The starting design was an 89-residue minibinder modelled against a quercetin 2,3-dioxygenase from Gammaproteobacteria. It sat with one face of its β-sheet against a short helical stretch near the target's C-terminus.

Target sequence: MAIQPIIKRAQEGKWLNVLGMQLQFLCTSDDTQGRYSSMLNTVPKGCGAPPHQHPWDEAFYVLKGEVEFQVGDEVYLLKPGDYILSPADTTHAFTGLSDEEGLMIAFESPGHSHRFFKEINDTVTQLPNDLVKMPAIGQRHKVTFVSQQDKR

Starting design: MSEGKVKILKDDEEALILETNYGDYKVDIVYAKEYKEIWVYIKDLKDPDVSHILAMNEEGDELERQVKNVKDLEKLREFVLRVLKIVRR

Here is the predicted structure of the unmutated complex.
């Protein structure tokens, strides 16, 4: 079936709560036969994603606040209007730096992360007990975390 | 000392879940036994609308951080690892 046009109006989307981080998918892999997805991410100060890698490209465009990114071995400060691409299998991380909550659009190709975040939103709801589910969820969705210690 | 008593909330094949205090925080520690991952739910006792999530492996490497404002986060991480070592024998 051919991909159909999508329009998302402001304030129409549903926000997922993923361990306190708010995410809204604008377009999922179901919409694009796996080719692409995009989402809005909030990035509160001190929150973000630890160093990790996955077999798909991920890019970010900052709308509000300031966000520190690691991509590969380099660290970048992104401000509103800045863009960064983390290619497939590249270690990347980000942390909100500004008192103003960060807001970004994220782009993925192929689109894989929506099922990961949706499963967390749907099944990790009673804290602390449901936190025991997180390792299995991460493994099912092929998210690999990378140690901060010396690596070769 | 800023540390409270450690209460065991659950200890089964899947998880060891502990509850304790660290300064002004209530700290729930979830050790996922199969994966050897530590997931920590932190509640601010002075601001009940604020909570945080931290995760690490047994070596202390960070796996997740949704921490808005936690005083002395590195010390809290060390405290969690110490508590788990004591309770796990």
């Amino acid at each position: 079936m051919a991909i159909q046009p999508i329009i998302k109006r402001a304030q129409e989307g549903k926000w997922l709560n993923v361990l306190g981080m708010q995410l809204q998918f604008l377009c999922t892999s179901d919409d694009t036969q796996g080719r692409y997805s995009s989402m809005l991410n909030t990035v509160p100060k001190g929150c973000g994603a630890p160093p990790h890698q996955h077999p798909w490209d991920e890019a970010f465009y900052v709308l509000k606040g300031e966000v520190e990114f690691q991509v590969g071995d380099e660290v970048y400060l992104l401000k509103p209007g800045d863009y960064i691409l983390s290619p497939a299998d590249t270690t990347h991380a980000f942390t909100g730096l500004s008192d103003e909550e960060g807001l970004m659009i994220a782009f993925e190709s192929p689109g894989h992360s929506h099922r990961f975040f949706k499963e967390i939103n749907d099944t990790v709801t009673q804290l602390p007990n449901d936190l025991v589910k997180m390792p299995a969820i991460g493994q099912r969705h092929k998210v690999t975390f990378v140690s901060q210690q010396d690596k070769r | 000392m800023s540390e409270g008593k450690v209460k065991i909330l659950k200890d089964d094949e899947e998880a060891l879940i502990l509850e304790t205090n660290y300064g002004d925080y209530k700290v729930d520690i979830v050790y996922a036994k199969e994966y050897k991952e530590i997931w920590v739910y932190i509640k601010d006792l002075k601001d009940p609308d604020v909570s945080h999530i931290l995760a690490m492996n047994e070596e202390g490497d960070e796996l997740e951080r949704q921490v808005k404002n936690v005083k002395d986060l590195e010390k809290l991480r060390e405290f969690v690892l110490r508590v788990l070592k004591i309770v796990r024998r």

All structures and binding effects described here were computed, and none was measured.

The binder's Val30, Trp39 and Tyr41 covered a largely nonpolar target patch formed by Leu127, Pro128, Leu131, Val132, Met134 and Pro135. Around them, binder Tyr35 lay against target Pro135 and Ala136, Ile53 met target Leu19 and Leu131, and Leu63 reached target Phe145.

The first variant combined D28N and Q66V. Binder Asp28 had rested on target Pro128, while Gln66, in the first helix, had touched target Leu19 and Cys47 and hydrogen-bonded to the Gly48 backbone. In the modelled complex, the pair was affinity-enhancing. Asn28 stayed on Pro128, but the binder shifted, and Val66 met target Gln70, Asp73 and Val75, with a backbone hydrogen bond to Gln70. Binder Trp39 also gained target Phe145. The new seating may explain the gain, though neither mutation was tested alone. Both were carried forward.

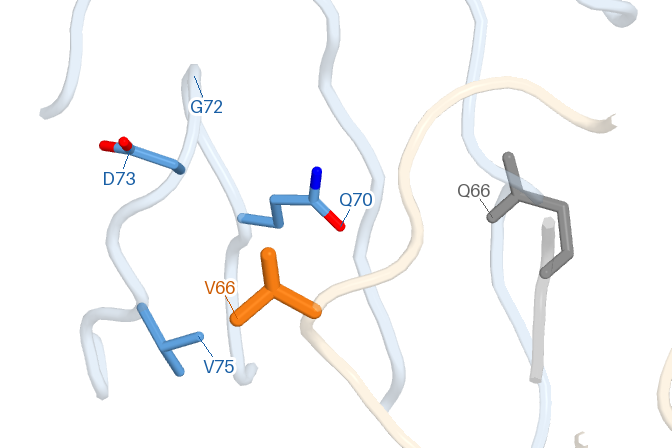
Q66V beside target Gln70, Asp73 and Val75, with the old binder overlaid on the new position; the old side chain is gray, the new one orange and target residues blue. Here and below, any dashes link polar atoms that lie close in one sampled model; the description keeps to bonds found in a majority of the models.

Next came E14F, A15Y, E37H and I53L. Binder Glu14 and Ala15 had touched target Val132, Glu37 had met Pro135 and Val146, and Ile53 had met Leu19. With these mutations, the target was predicted to be held far more weakly than by the best design so far. No reliable placement emerged. Two neighboring aromatic rings may have crowded Val132, but any of the mutations could have been responsible.

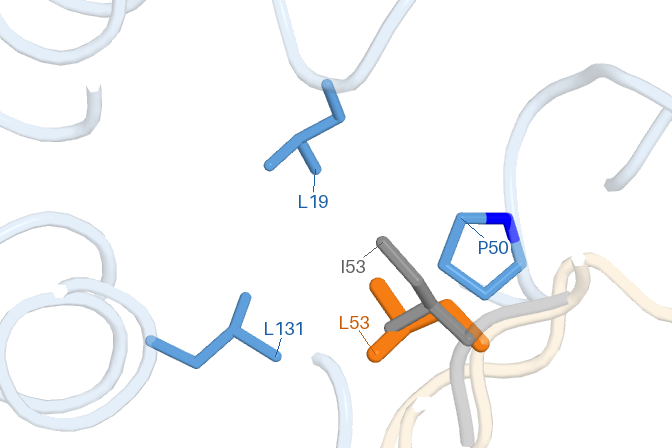
I53L, overlaid on the earlier design's position, near target Leu19, Pro50 and Leu131.

E14P and V50A altered binder residues lying against target Val132 and Gly46, respectively. This variant's computed binding was weaker than that of the best design so far. Pro14 only grazed Val132, Ala50 had no lasting contact, and the binder moved, separating its Trp39 from target Phe145. Thinner packing at both sites plausibly contributed.

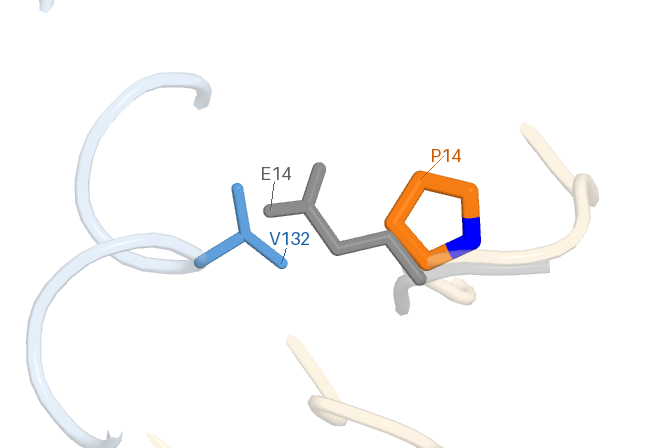
E14P beside target Val132.

Another variant carried I17A, E37R, A55I and V66I. Binder Ile17 had touched target Asn129, Glu37 had met Pro135 and Val146, Ala55 faced Phe145, and Val66 lay by Gln70, Asp73 and Val75. The set was predicted to be strongly affinity-reducing. The complex could not be modelled with confidence, so the cause stayed open; removing bulk at one site while adding it at others may have spoiled the fit.

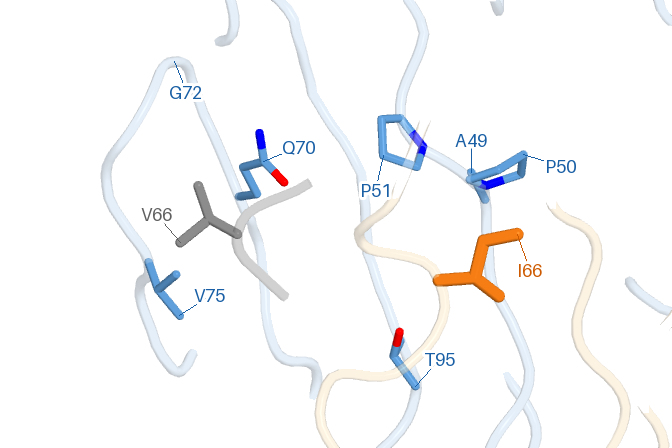
V66I, overlaid on the earlier design's position, near target Pro51, Gln70 and Val75.

W39Y and L63N changed two well-connected binder residues. Trp39 had covered target Leu131, Met134, Pro135 and Phe145, and Leu63 had nestled among target residues including Pro51, Thr91, Phe145 and Val146. Adopting both was expected to loosen the hold on the target. Tyr39 kept the helical patch but lost Phe145, and Asn63 retained only Val146. The smaller ring may have been unable to span the site, although the two effects could not be separated.

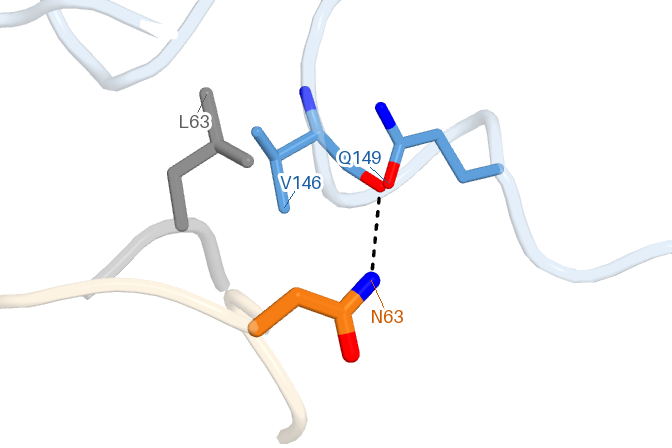
L63N near target Val146 and Gln149, with the old binder overlaid on the new position.

E37Q, A55K, L63Q and R65Y were tried together. Binder Glu37 had touched target Pro135 and Val146, Ala55 had touched Phe145, and Leu63 and Arg65 had both met Pro51. Predicted binding was far weaker than for the best design so far. Tyr65 found target Leu19, Met21, Ala49 and Pro50, but the binder shifted, Lys55 scarcely reached Phe145, and Trp39 lost Pro135. New contacts at the edge apparently did not repay disruption at the center.

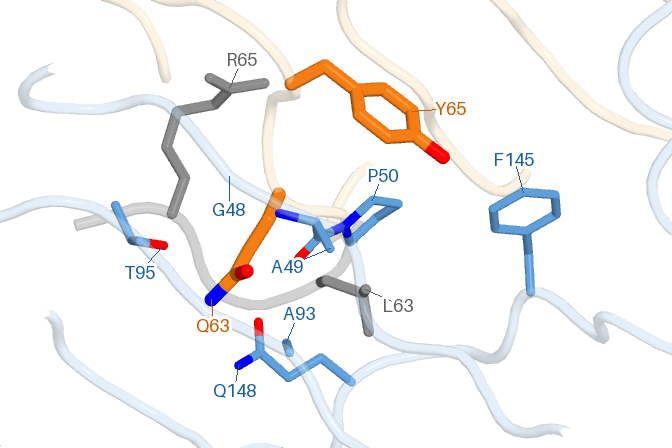
L63Q and R65Y near target Ala49, Pro50 and Gln148, with the old binder overlaid on the new position.

I8V and L63G paired a binder strand residue that had no lasting target contact with the loop leucine beside target Pro51 and Phe145. In the model, the combination was essentially affinity-neutral and was not kept. Gly63 merely brushed target Gln70, while binder His52 gained a hydrogen bond to the target's Gly46 backbone. Either that bond compensated, or the leucine contributed less than its many neighbors suggested.

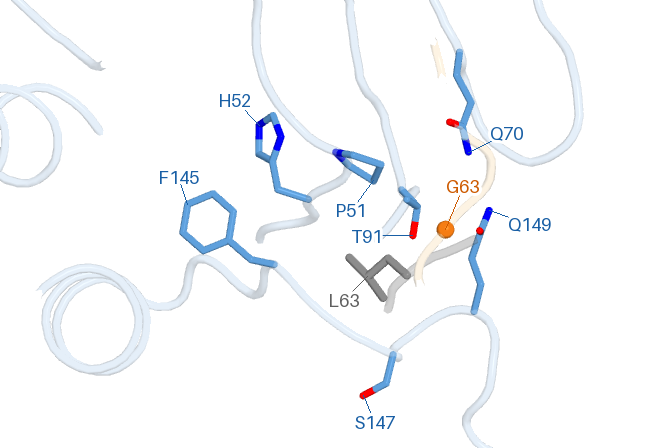
L63G near target Pro51, Gln70, Thr91 and Phe145.

Y35F and W39R changed the binder's aromatic residues on either side of target Pro135: Tyr35 also touched Ala136, and Trp39 also touched Leu131, Met134 and Phe145. This variant was predicted to hold the target far more weakly. It had no dependable binding geometry. Arginine was the likelier cause, since it would put a charge against a nonpolar patch, whereas phenylalanine only removes a hydroxyl.

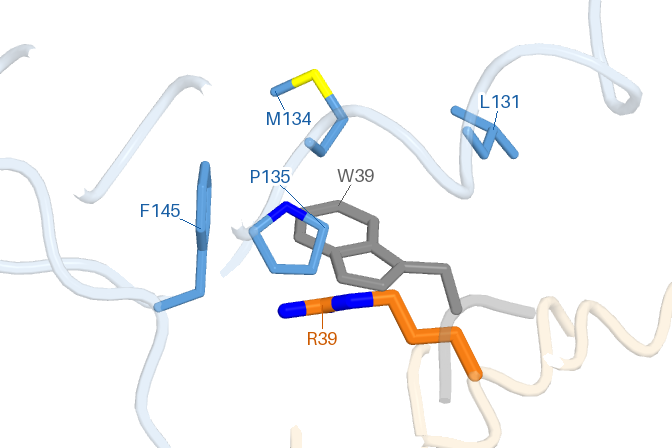
W39R facing target Leu131, Met134, Pro135 and Phe145.

The next variant contained E14L, Y35E, E37I and E64A. Binder Glu14 had touched target Val132, Tyr35 and Glu37 had shared Pro135, and Glu64 had made a backbone hydrogen bond to Gln70. Its computed binding fell far below that of the best design so far. The binder found no convincing position. Replacing the ring at position 35 with a carboxylate was one plausible cause among several.

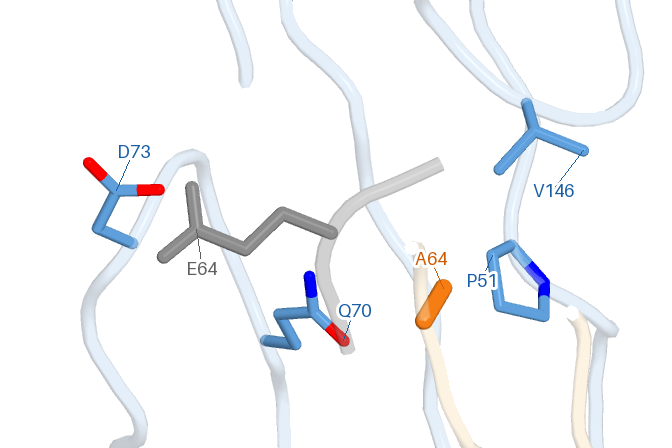
E64A near target Pro51, Gln70 and Asp73.

V30M and Y35G both acted at the helical patch, where binder Val30 had sat among target Pro128, Leu131 and Val132, and Tyr35 had covered Pro135 and Ala136. Together they were sharply affinity-reducing in the prediction. No trustworthy complex was obtained. Methionine may have been too long for the valine's niche, and glycine would leave the neighboring surface uncovered.

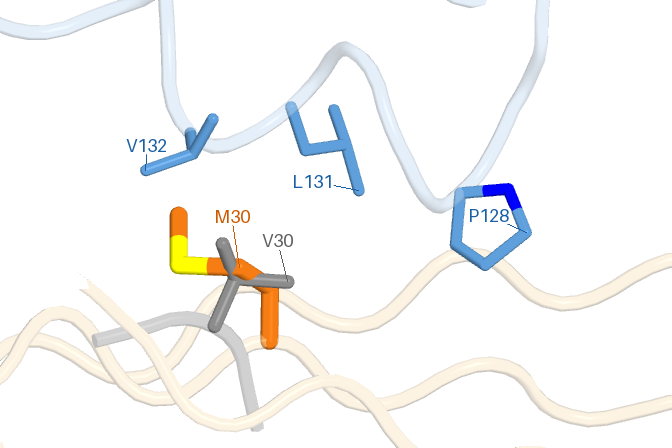
V30M among target Pro128, Leu131 and Val132.

E62Q and L63A returned to the binder loop, where Glu62 had skimmed target Ser147 and Leu63 had met Pro51, Phe145 and their neighbors. The target was expected to be held about as tightly as before, and the pair was not adopted. Ala63 kept target Pro51 and Thr91, Gln62 made only glancing contacts, and binder His52 again bonded to the target's Gly46 backbone. As with glycine, a large side chain at position 63 seemed dispensable.

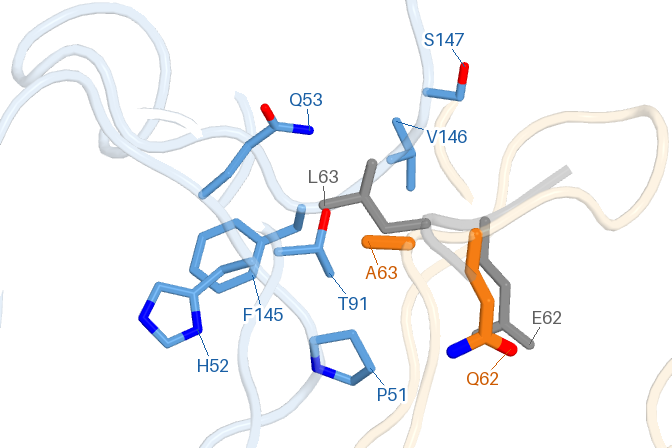
L63A and E62Q near target Pro51, Thr91, Phe145 and Ser147.

Y35I was combined with N57E, E59Q and E62S. Binder Tyr35 had covered target Pro135 and Ala136, Asn57 and Glu62 had lightly touched Ser147, and Glu59 had no lasting contact. Modelled binding was much weaker than for the best design so far. Ile35 kept Pro135 but lost Ala136, and the binder shifted, pulling its Glu37 off target Val146. A branched side chain may substitute poorly for a flat ring, though the other mutations clouded that reading.

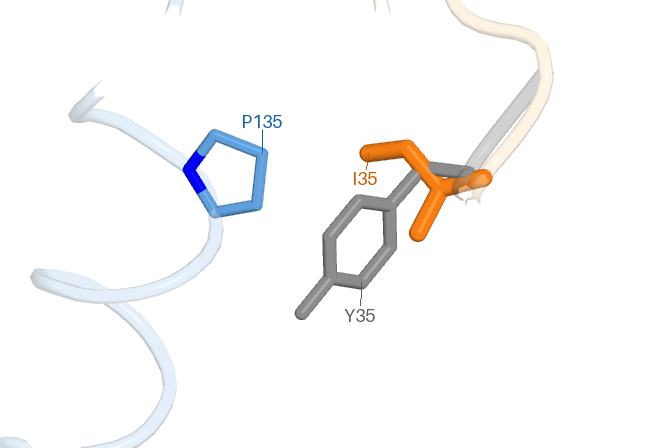
Y35I beside target Pro135, with the old binder overlaid on the new position.

K5E, Y35F, E37Q and N69I followed. Binder Lys5 had no lasting target contact, Tyr35 touched target Pro135 and Ala136, Glu37 touched Pro135 and Val146, and Asn69 hydrogen-bonded to Thr95. This combination was predicted to be affinity-enhancing. Phe35 preserved the tyrosine's contacts, Gln37 met Pro135 and Phe145, and Ile69 only grazed target Gly46 and Thr95. As the binder resettled, its Trp39 traded target Pro135 for Leu19 and Pro50, and its His52 bonded to the Gly46 backbone.

Shedding a hydroxyl and a charge beside nonpolar target residues may have helped, but no mutation was isolated. The result did strengthen the case against arginine in the earlier Y35F and W39R pair. All four mutations were carried forward.

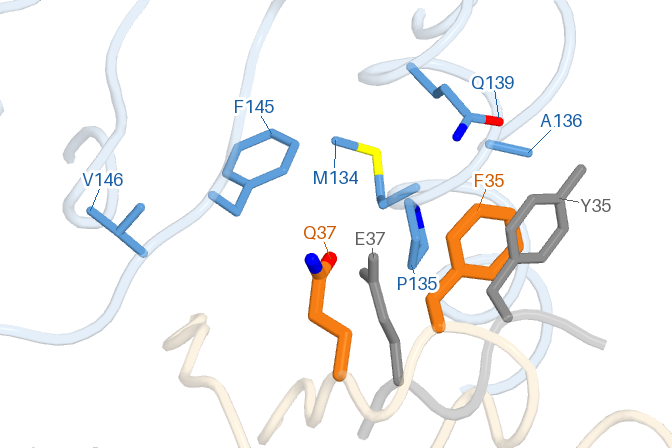
Y35F and E37Q near target Pro135, Ala136 and Phe145.

On this background came N28E, F35D, I42V and I69F. Binder Asn28 had touched target Pro128, Phe35 had covered Pro135 and Ala136, Ile42 had no lasting contact, and Ile69 had brushed Gly46 and Thr95. The predicted hold on the target was weaker. Glu28 stayed on Pro128 and Phe69 settled on Thr95, but Asp35 lost Ala136, and a shift took binder Trp39 off target Leu19 and Pro50. Acidic groups probably suited the proline-bearing patch poorly.

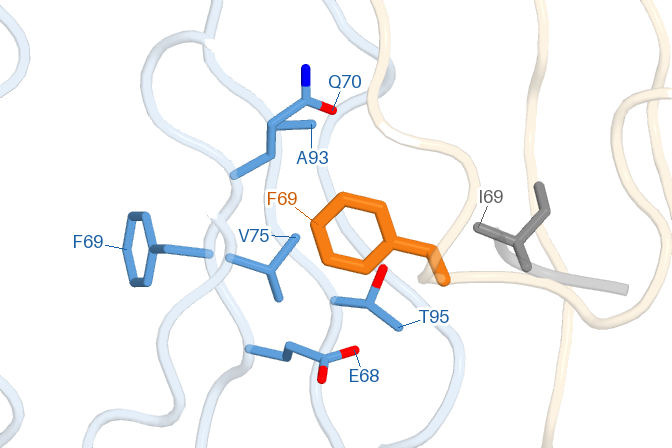
I69F near target Gln70, Val75 and Thr95, with the old binder overlaid on the new position.

M56Y and V83A changed binder Met56, a strand residue that skimmed target Ser147, and Val83, a helix residue without lasting target contact. Computed binding was on par with the best design so far, which stayed unchanged. Tyr56 lay against target Gln148, and binder Ala55 formed a backbone-to-backbone hydrogen bond with the same residue. Lost interactions may have offset this, including binder Arg65's hydrogen bond to target Thr95 and binder Lys68's salt bridge to target Glu68.

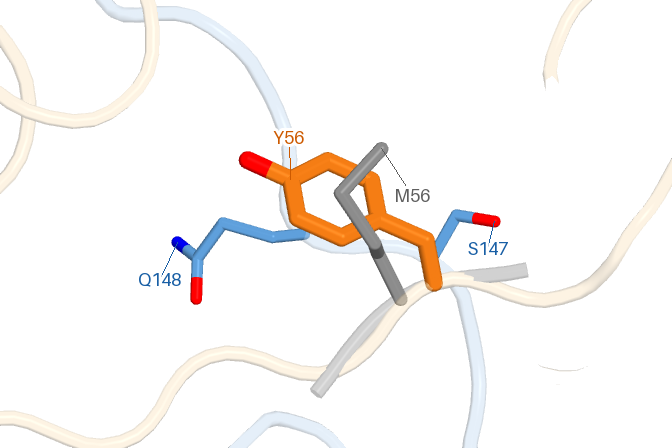
M56Y beside target Ser147 and Gln148.

M56Y was then paired with L63G. Binder Met56 had only skimmed target Ser147, and Leu63 by now had no lasting target contact. In the modelled complex, this pair was affinity-enhancing, and both mutations were kept. Tyr56, Leu54 and the Ala55 backbone engaged target Gln148, and binder Trp39 regained target Pro135, while Gly63 stayed clear. The same hydrogen bond and salt bridge were lost as in the preceding variant, so the contacts explained little of the difference. V83A may have carried a cost there, or glycine may have helped here.

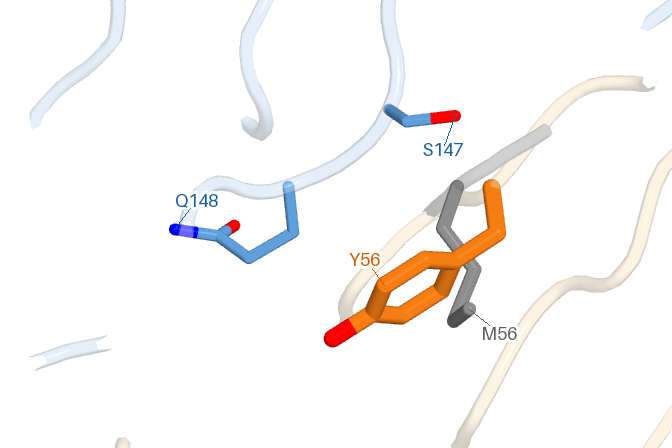
M56Y near target Ser147 and Gln148 in the variant that also carried L63G.

K85R and R88N altered the binder's C-terminal end, where Lys85 and Arg88 had both brushed target Lys151. The target was predicted to be held about equally tightly, and neither mutation was kept. Neither new residue made a lasting contact, suggesting that those fleeting encounters mattered little.

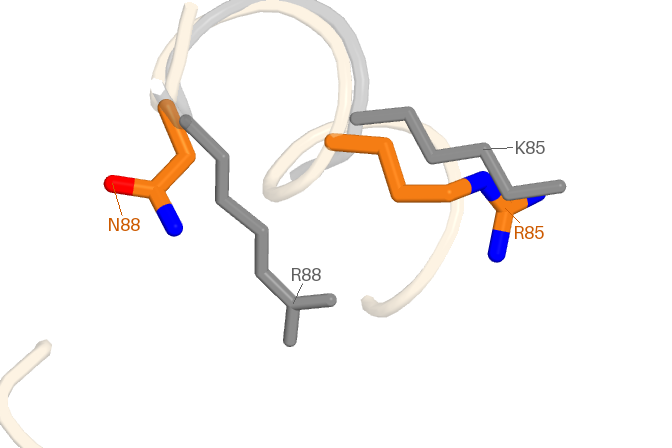
R88N and K85R, with no target residue close enough to be drawn.

Y56F and G63L changed the binder tyrosine lying on target Gln148 and the glycine that had no target contact. Predicted binding roughly matched the best design so far, and the pair was not adopted. Phe56 still lay on Gln148, and Leu63 stayed clear of the target. Neither the hydroxyl nor the glycine appeared essential.

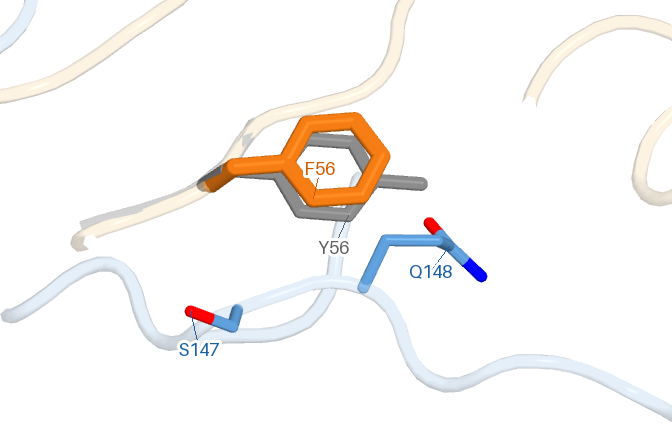
Y56F beside target Ser147 and Gln148.

The overall best design therefore carried K5E, D28N, Y35F, E37Q, M56Y, L63G, Q66V and N69I. Its predicted binding was far stronger than the starting design's, and its interface was modelled with confidence.

Final design: MSEGEVKILKDDEEALILETNYGDYKVNIVYAKEFKQIWVYIKDLKDPDVSHILAYNEEGDEGERVVKIVKDLEKLREFVLRVLKIVRR

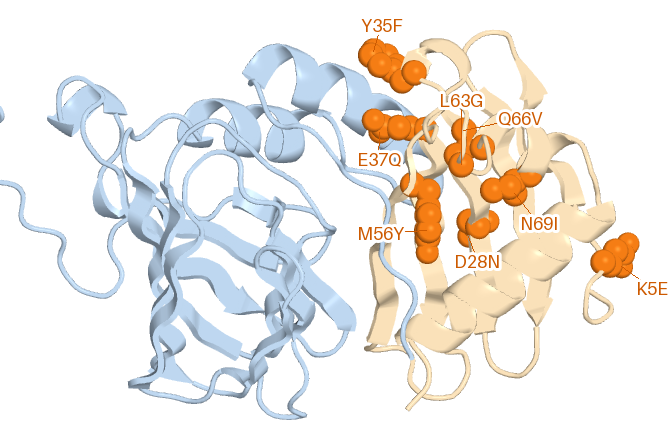
The whole final complex, with the target pale blue, the binder pale orange and side chains that differ from the start as orange spheres.

For this target, the predictions favored nonpolar cover over the stretch from Leu127 to Ala136. On the binder, that meant a compact valine at position 30, an aromatic ring at 35, tryptophan at 39 reaching target Leu131, Met134, Pro135 and Phe145, and the retained Tyr41 and Ile53 alongside. Neutral amides at binder positions 28 and 37 accompanied predicted gains, though always together with other mutations.

The favored designs also engaged the target's C-terminal loop. An aromatic ring at binder position 56 lay on target Gln148, the Ala55 backbone bonded to that residue, and binder Asn57 and Glu59 hydrogen-bonded to target Ser147. Elsewhere, binder His52 bonded to the target's Gly46 backbone, while position 63 accepted glycine, alanine or leucine.

The predictions disfavored variants that replaced Trp39, removed the ring at position 35, introduced charge against the nonpolar patch or added bulk beside target Val132. Because every variant combined mutations, these preferences remained inferences about individual positions.